# Minibinder variants against an Hsp90 ATPase activator homologue

The target is the Activator of Hsp90 ATPase homologue 1/2-like C-terminal domain-containing protein from Actinomycetes.

Target sequence: MTEPAFVHDTEISTSPLRLWEALTEGAVTRRYWSGRRVESTWVPGSPIRFYESSSETITHHGVVLEVDEPKRLSYTLREVPAGEDGHTDPQDDAASRITIDVEQVAGGGVRFRLVQDRLAEAAELAAVGKSWAPILTNLQALLENDNAQYPAPGNQ

Starting minibinder sequence: SVEEERRRIAEDFALALRLLEPVTIEIRVRREPDPDDPDGDIIVAEVIVRDENGDDRRYYFIRPYNQ

A model of the two together, with the target as the first chain:
Amino acid sequence: MTEPAFVHDTEISTSPLRLWEALTEGAVTRRYWSGRRVESTWVPGSPIRFYESSSETITHHGVVLEVDEPKRLSYTLREVPAGEDGHTDPQDDAASRITIDVEQVAGGGVRFRLVQDRLAEAAELAAVGKSWAPILTNLQALLENDNAQYPAPGNQ
Amino acid sequence: SVEEERRRIAEDFALALRLLEPVTIEIRVRREPDPDDPDGDIIVAEVIVRDENGDDRRYYFIRPYNQ
């Protein structure tokens, strides 16, 4: 019996490494992830944290599960409850899981697949979808605009 | 009903997407065999988003049928 899950699957006109940077560099995540910057050493077992850029409050945290640059990234994630300090390591059994797969495709571009699972109920699924809508839309626009804006070397 | 709730989740998500960009959206809700449980089914709400270039993006909201 499958737990509730959210899945996003698309092609993006970008390179695997540019997508990887957009997923792992806080300077890039703040441009599309609701102004939040990610911070992690990206070592399995280490923490991952998202900071609200205006207040430096940690809004979400989790644990890195898998890192196979630039093909696969997985981590747990939960919202930090009101009144708690986000620097405390999250409990694994209270967090959902995000798994991202990246595959370079023929003709240029990448196949980007994101799954968020370990969701407890339908209400959580609805909230997850609403959170992802602007984030995933802005990520695709950012990567495709960046690809269009940087001309080949040797031009002015 | 359970089916109506799953469609509502997909429809609320589609509304959020339409506010962000000029897209065409199709929603399909179906009952499928659970790939992890041969005796069970899942409900899949699929949101198919086509941008102005004709490229599509797909989103799925998945849960067990008997929940």
């Amino acid at each position: 019996m499958t737990e509730p899950a959210f899945v996003h699957d698309t092609e993006i006109s970008t390179s695997p490494l540019r997508l990887w940077e957009a997923l792992t560099e806080g300077a890039v995540t703040r441009r599309y992830w609701s102004g939040r910057r990610v911070e992690s050493t990206w070592v399995p077992g280490s923490p991952i944290r998202f900071y609200e850029s205006s207040s430096e409050t940690i809004t979400h945290h989790g644990v890195v599960l898998e890192v196979d640059e630039p093909k696969r990234l997985s981590y747990t994630l939960r919202e930090v409850p009101a009144g708690e300090d986000g620097h405390t390591d999250p409990q694994d059994d209270a967090a959902s899981r995000i798994t991202i797969d990246v595959e370079q495709v023929a003709g240029g571009g990448v196949r980007f697949r994101l799954v968020q699972d370990r969701l407890a109920e339908a209400a959580e699924l609805a909230a997850v979808g609403k959170s992802w809508a602007p984030i995933l839309t802005n990520l695709q626009a950012l990567l495709e605009n960046d690809n269009a804006q940087y001309p080949a070397p040797g031009n002015q | 009903s359970v089916e109506e709730e799953r469609r509502r989740i997909a429809e609320d998500f589609a509304l959020a997407l339409r506010l962000l960009e000029p897209v065409t959206i199709e929603i399909r809700v179906r009952r499928e065999p659970d790939p992890d449980d041969p005796d069970g089914d899942i409900i899949v709400a699929e949101v198919i988003v086509r941008d102005e270039n004709g490229d599509d993006r797909r989103y799925y909201f998945i849960r067990p049928y008997n929940q």

All structures and mutation effects described here come from computational prediction, and none has been measured.

## 1. p.Ile62Trp and p.Pro64His

This pair of mutations in the binder's third strand is strongly disfavored by the calculation relative to the starting design. Ile62 makes a backbone hydrogen bond with target Ala5, and Pro64 rests against target Met1 through Pro4. In the variant, Trp62 gives up the bond and leans on Met1, Thr2 and Glu3, while His64 finds no lasting partner. Either mutation could be responsible.

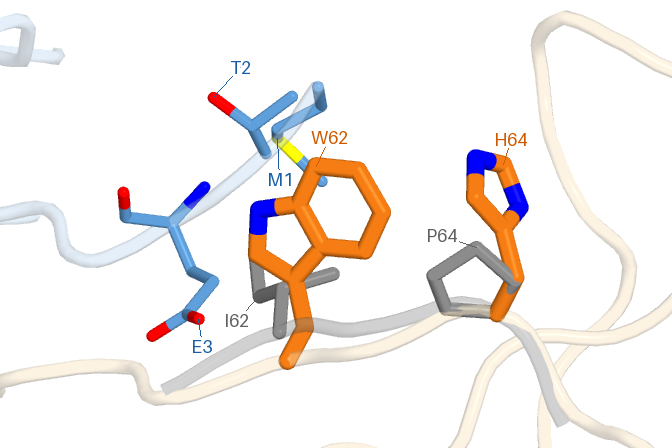
The p.Ile62Trp and p.Pro64His sites near target Met1, Thr2 and Glu3, with the old binder overlaid on the new pose (old side chains gray, new ones orange, target residues blue). Only one of the repeated predictions is pictured each time, with dashes for its possible hydrogen bonds; the text counts only contacts that most of the models share.

## 2. p.Leu20Gly

Predicted affinity decreases sharply with glycine at this position in the binder's first helix. Leu20 covers Ala133, Pro134 and Thr137 on a target helix, and without it the binder cannot be placed reliably. Glycine probably costs both nonpolar contact and helix stability.

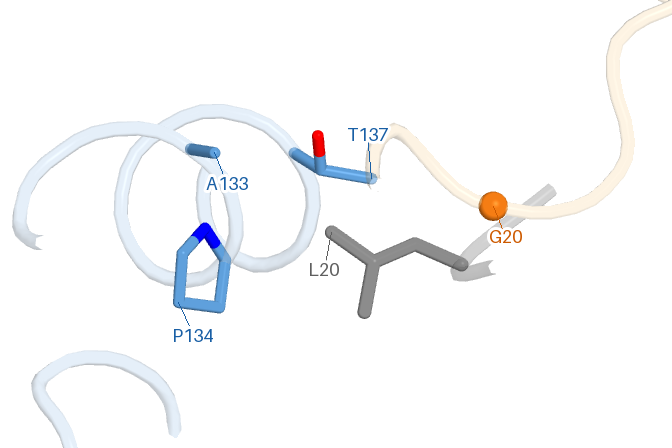
The p.Leu20Gly variant on the earlier pose, beside target Ala133, Pro134 and Thr137.

## 3. p.Tyr59Phe

Removing the hydroxyl from this third-strand tyrosine makes the starting design much less likely to bind, by the model. Tyr59 lies against target Phe6 and His8, whereas the variant has no dependable binding pose. No hydrogen bond to the target is attributed to the hydroxyl, so the contacts do not explain the loss in this sequence.

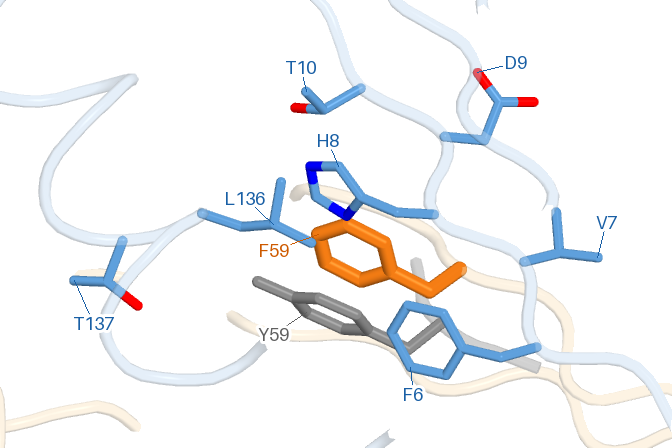
The p.Tyr59Phe variant on the earlier pose, near target Phe6, His8 and Leu136.

## 4. p.Asp34Ala

Alanine in this binder loop is predicted to stabilize the complex. Asp34 contacts target Met1 and hydrogen-bonds to Thr2, while Ala34 only grazes Thr2. Elsewhere, binder Arg58 gains a backbone hydrogen bond to target His8. Loosening the loop's hold on the target's N-terminus may let the third strand settle better. This variant becomes the running best.

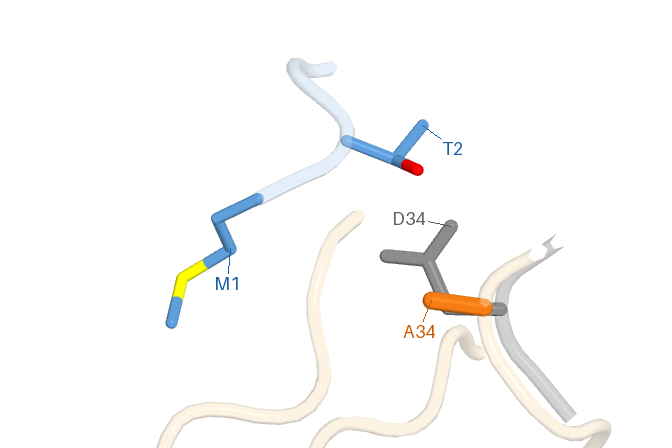
The p.Asp34Ala site beside target Met1 and Thr2.

## 5. p.Arg58Lys and p.Phe61Pro

Together, these third-strand mutations greatly decrease predicted affinity. In the running best, the Arg58 backbone bonds to target His8 and Asp9, and Phe61 sits among target Phe6, Leu125 and Gly129. The variant's placement is uncertain. Proline is the likelier cause, since it removes the aromatic ring and fits poorly within a paired strand, but neither mutation is tested alone.

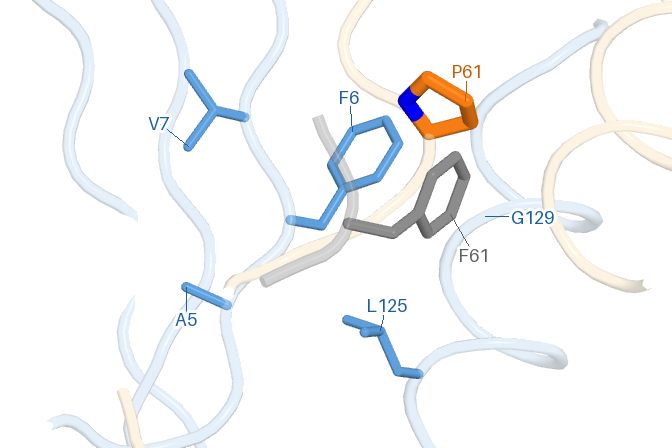
The p.Phe61Pro mutation on the earlier pose, with target Phe6, Leu125 and Gly129.

## 6. p.Leu20Pro

The calculation strongly disfavors proline at binder position 20. The leucine's contacts with target Ala133, Pro134 and Thr137 give way to a complex with no trustworthy geometry. Proline lacks leucine's reach and the amide hydrogen used in helical bonding, so, like glycine, it plausibly disturbs both the packing and the helix.

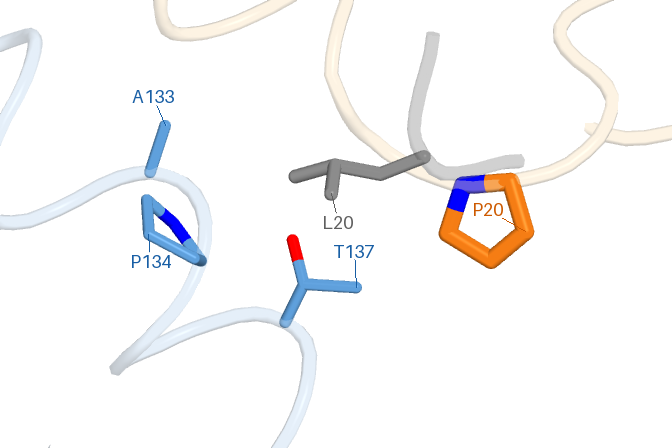
The p.Leu20Pro variant on the earlier pose, facing target Ala133, Pro134 and Thr137.

## 7. p.Pro64Leu and p.Asn66Leu

Placing these leucines near the binder's C-terminus is predicted to destabilize the complex severely. Pro64 fits against target Met1 through Pro4, but Leu64 only brushes Met1 and Thr2. Loop residue 66, previously free of steady contact, just reaches Met1. Binder Arg57 and Arg58 also lose their contacts with target His8, suggesting that the disturbance spreads along the strand.

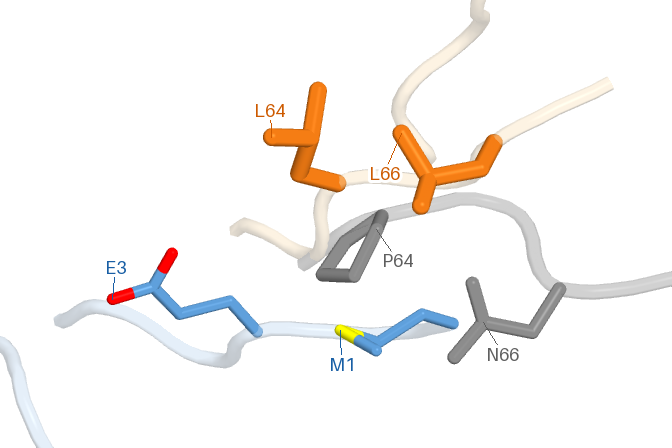
The p.Pro64Leu and p.Asn66Leu sites near target Met1 and Glu3, with the old binder overlaid on the new pose.

## 8. p.Tyr59Thr

With threonine at position 59, the binder is far less likely to bind, by the model. The ring that meets target Phe6 and His8 is gone, and no reliable pose emerges. Threonine generally suits strands, but it is probably too short to supply this packing.

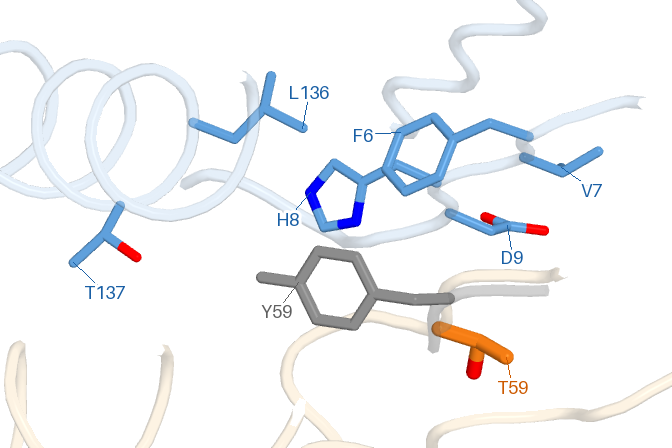
The p.Tyr59Thr variant on the earlier pose, near target Phe6, His8 and Leu136.

## 9. p.Arg57His

Histidine at this third-strand position brings a large decrease in predicted affinity. Binder Arg57 lies along target His8 and Thr10, while the variant cannot be positioned with confidence. The arginine makes no salt bridge to the target here, so its value may lie in a long, flexible side chain that a compact ring cannot imitate.

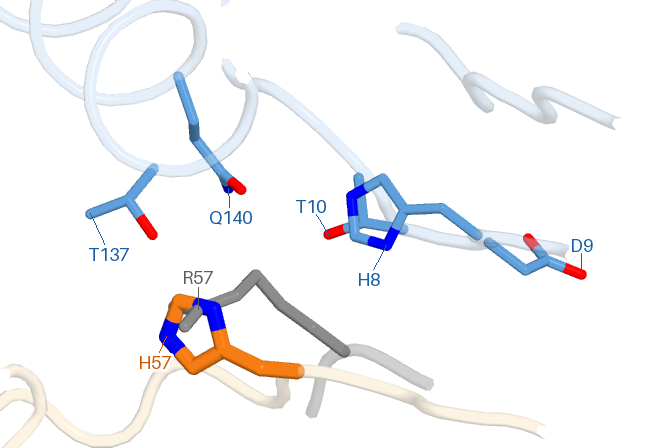
The p.Arg57His variant on the earlier pose, with target His8, Thr10 and Gln140.

## 10. p.Ile62Trp

On its own, tryptophan at binder position 62 is heavily disfavored by the calculation. It keeps the backbone bond with target Ala5 and adds contact with Val7, and binder Ile9 now reaches target Ala122. These contacts do not account for the loss. The result does show that the decline in variant 1 need not come from p.Pro64His.

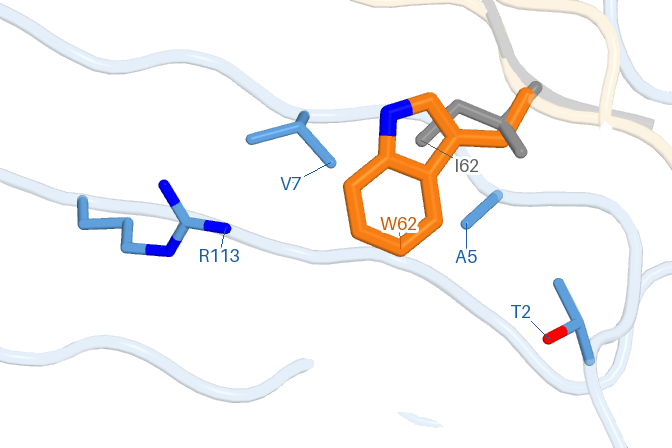
The p.Ile62Trp site among target Thr2, Ala5, Val7 and Arg113.

## 11. p.Arg58Gln

Predicted affinity is essentially unchanged by glutamine at binder position 58. Gln58 retains the arginine's backbone hydrogen bonds to target His8 and Asp9. This position appears to work through its main chain, which would explain why the charge is dispensable. The mutation is not carried forward.

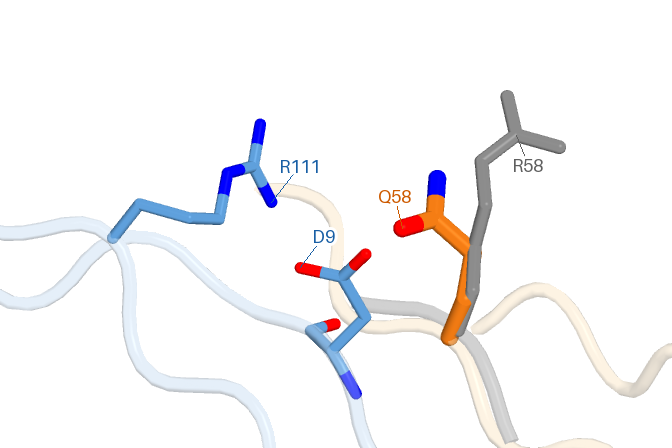
The p.Arg58Gln site beside target Asp9 and Arg111.

## 12. p.Leu20Trp and p.Tyr59Ser

This combination is predicted to destabilize the complex greatly. It alters both the binder helix, where Leu20 meets target Ala133, Pro134 and Thr137, and the strand, where Tyr59 meets target Phe6 and His8. No convincing pose remains. Tryptophan may crowd the target helix and serine may leave a gap, but their effects cannot be separated.

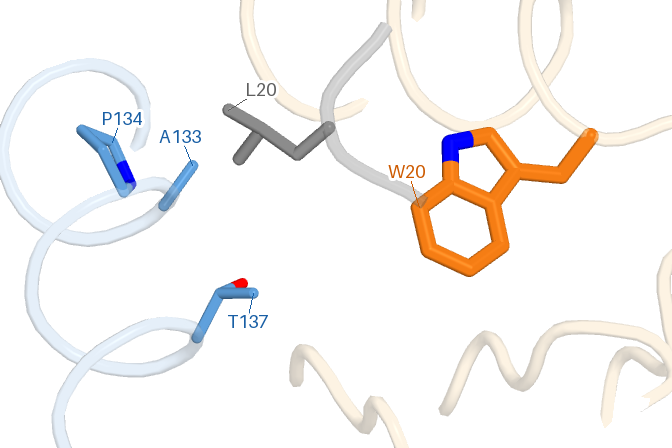
The p.Leu20Trp mutation on the earlier pose, against target Ala133, Pro134 and Thr137.

## 13. p.Tyr59Asn

Asparagine at binder position 59 makes binding much less likely, by the model. The pose shifts, and Asn59 forms a backbone bond with target Asp9 in place of the ring contacts with Phe6 and His8. Binder Arg57 trades its packing for a backbone bond to target Thr10, Arg58 loses its bond to His8, and binder Ile9 gains target Ala122 and Leu125. The aromatic ring may therefore help hold the strands in register.

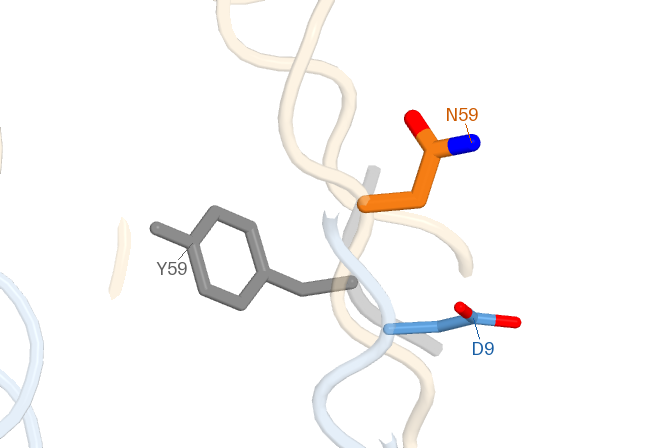
The p.Tyr59Asn site and target Asp9, with the old binder overlaid on the new pose.

## 14. p.Leu19Arg and p.Asp55Lys

Predicted affinity increases with these two mutations. Binder position 19, in the first helix, has no steady target contact before or after. In the third strand, Lys55 forms a hydrogen bond to target Ser13 and a salt bridge with Glu144, neither of which Asp55 makes, although binder Arg57 loses contact with target His8. Reversing the charge near Glu144 is the likelier source of the gain, but no variant isolates it. Both mutations join p.Asp34Ala in the running best.

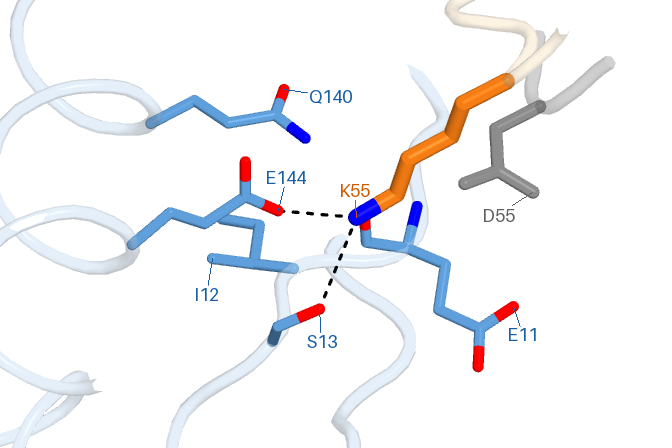
The p.Asp55Lys site near target Ser13, Gln140 and Glu144.

## 15. p.Arg6Met

Methionine early in the binder's first helix is favored by the calculation. Arg6 only skims target Ala122 and Leu125, whereas Met6 settles against Leu125. Binder Ile9 also gains contact with Leu125, Glu21 with target Thr137, and Arg57 with target His8. A flexible, uncharged side chain probably suits this nonpolar patch better than arginine does. The running best takes on this mutation.

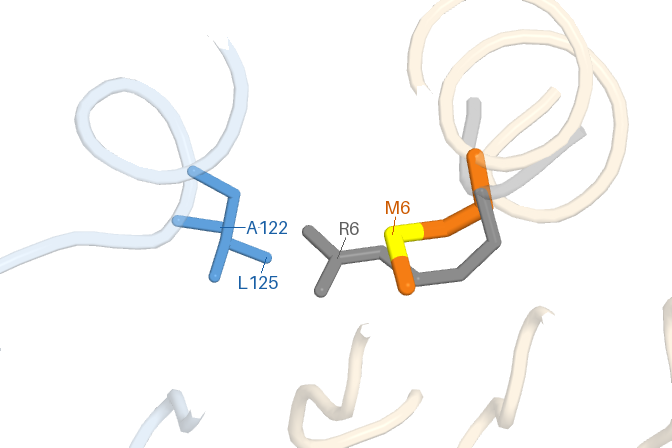
The p.Arg6Met site beside target Ala122 and Leu125.

## 16. p.Ile42Arg

Arginine at this position in the binder's second strand leaves the predicted stability of the complex about the same. The contact between Ile42 and target Thr2 disappears, as does that between binder Arg57 and target His8. Binder Asp36 gains a hydrogen bond to the Thr2 backbone, which may compensate. The running best keeps Ile42.

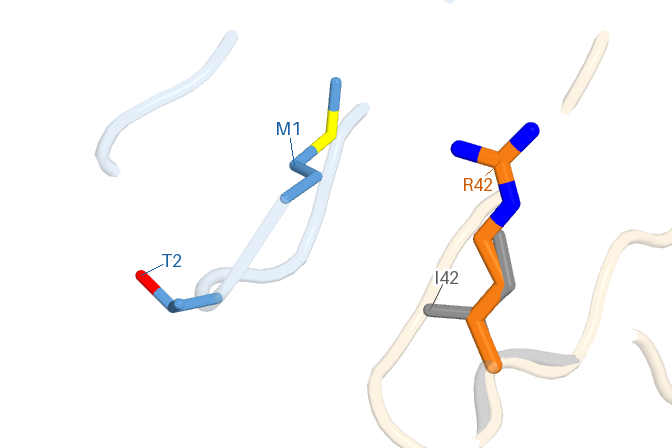
The p.Ile42Arg site near target Met1 and Thr2.

## 17. p.Tyr59Phe

Made in the current running best, this mutation is neither favored nor disfavored by the calculation. Phe59 preserves the contacts with target Phe6 and His8 and adds Leu136, while binder Arg57 loses His8. The contrast with variant 3 suggests that the mutations adopted since then help the interface tolerate loss of the hydroxyl. Tyr59 is retained.

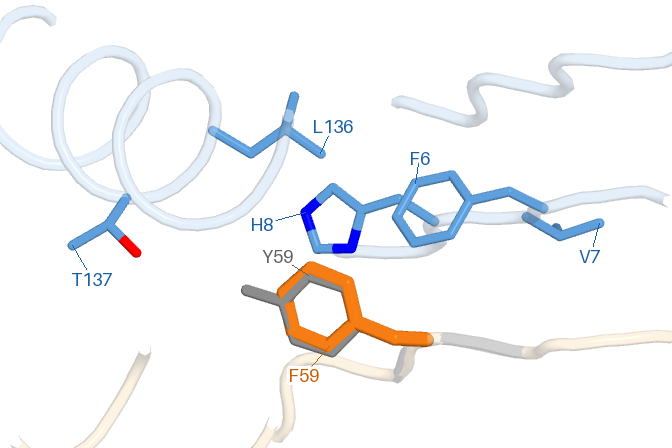
The p.Tyr59Phe site among target Phe6, His8 and Leu136.

## 18. p.Met6Tyr and p.Phe13Trp

Enlarging these two residues in the binder's first helix decreases predicted affinity steeply. Tyr6 keeps target Leu125 and adds Ala122. Trp13 still meets target Gly129 and Ala133 and hydrogen-bonds to the Gly129 backbone, but loses Phe6. Binder Glu21 gains a hydrogen bond to target Thr137, and Arg63 a contact with target Pro4.

Along the helix, however, Ile9, Leu17 and Leu20 lose target Leu125, Ala133 and Thr137, respectively. One or both larger rings may prop the helix away from the target.

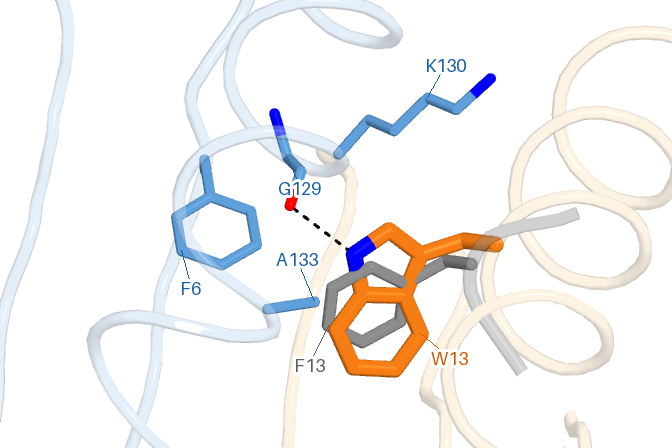
The p.Phe13Trp site with target Phe6, Gly129, Lys130 and Ala133.

## The best design and what the target wants

Variant 15 is the best overall. It carries p.Arg6Met, p.Leu19Arg, p.Asp34Ala and p.Asp55Lys, and its predicted affinity is far higher than that of the starting design. Its interface is modelled with confidence.

Final sequence: SVEEEMRRIAEDFALALRRLEPVTIEIRVRREPAPDDPDGDIIVAEVIVRDENGKDRRYYFIRPYNQ

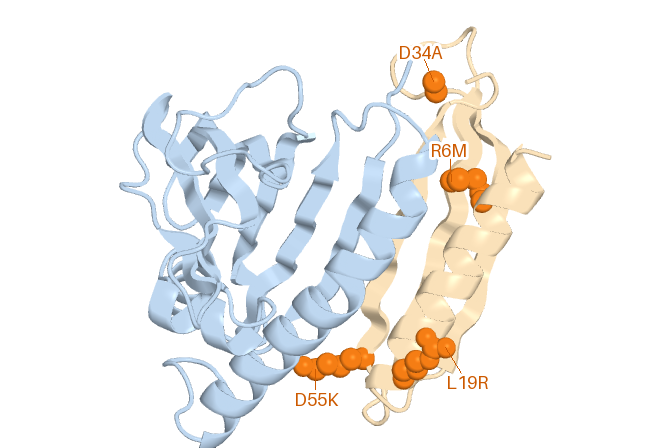
The whole final complex, with the target pale blue, the binder pale orange and the side chains that differ from the start as orange spheres.

The predictions favor a binder that pairs a strand with the target's N-terminal strand and lays a helix over the adjacent helical surface. Binder residues 58, 60 and 62 supply backbone bonds to target Asp9, Val7 and Ala5. Between them, aromatic rings at 59 and 61 meet target Phe6. Tyrosine is the safer choice at 59, since tolerance of phenylalanine depends on the rest of the sequence. Arginine is preferred to histidine at 57, while position 58 also accepts glutamine.

On the binder helix, the predictions favor nonpolar side chains: Met6, Ile9, Phe13, Leu17 and Leu20 cover the target from Leu125 to Thr137. At the edges, they favor alanine over aspartate at binder position 34 and, on the evidence of paired mutations, Lys55 near target Glu144 and Pro64 against the target's N-terminus.

The calculation argues against glycine or proline at 20, small polar residues at 59 and tryptophan at 62. Proline at 61 and larger rings at 6 and 13 are also suspect, although each appears only alongside another mutation.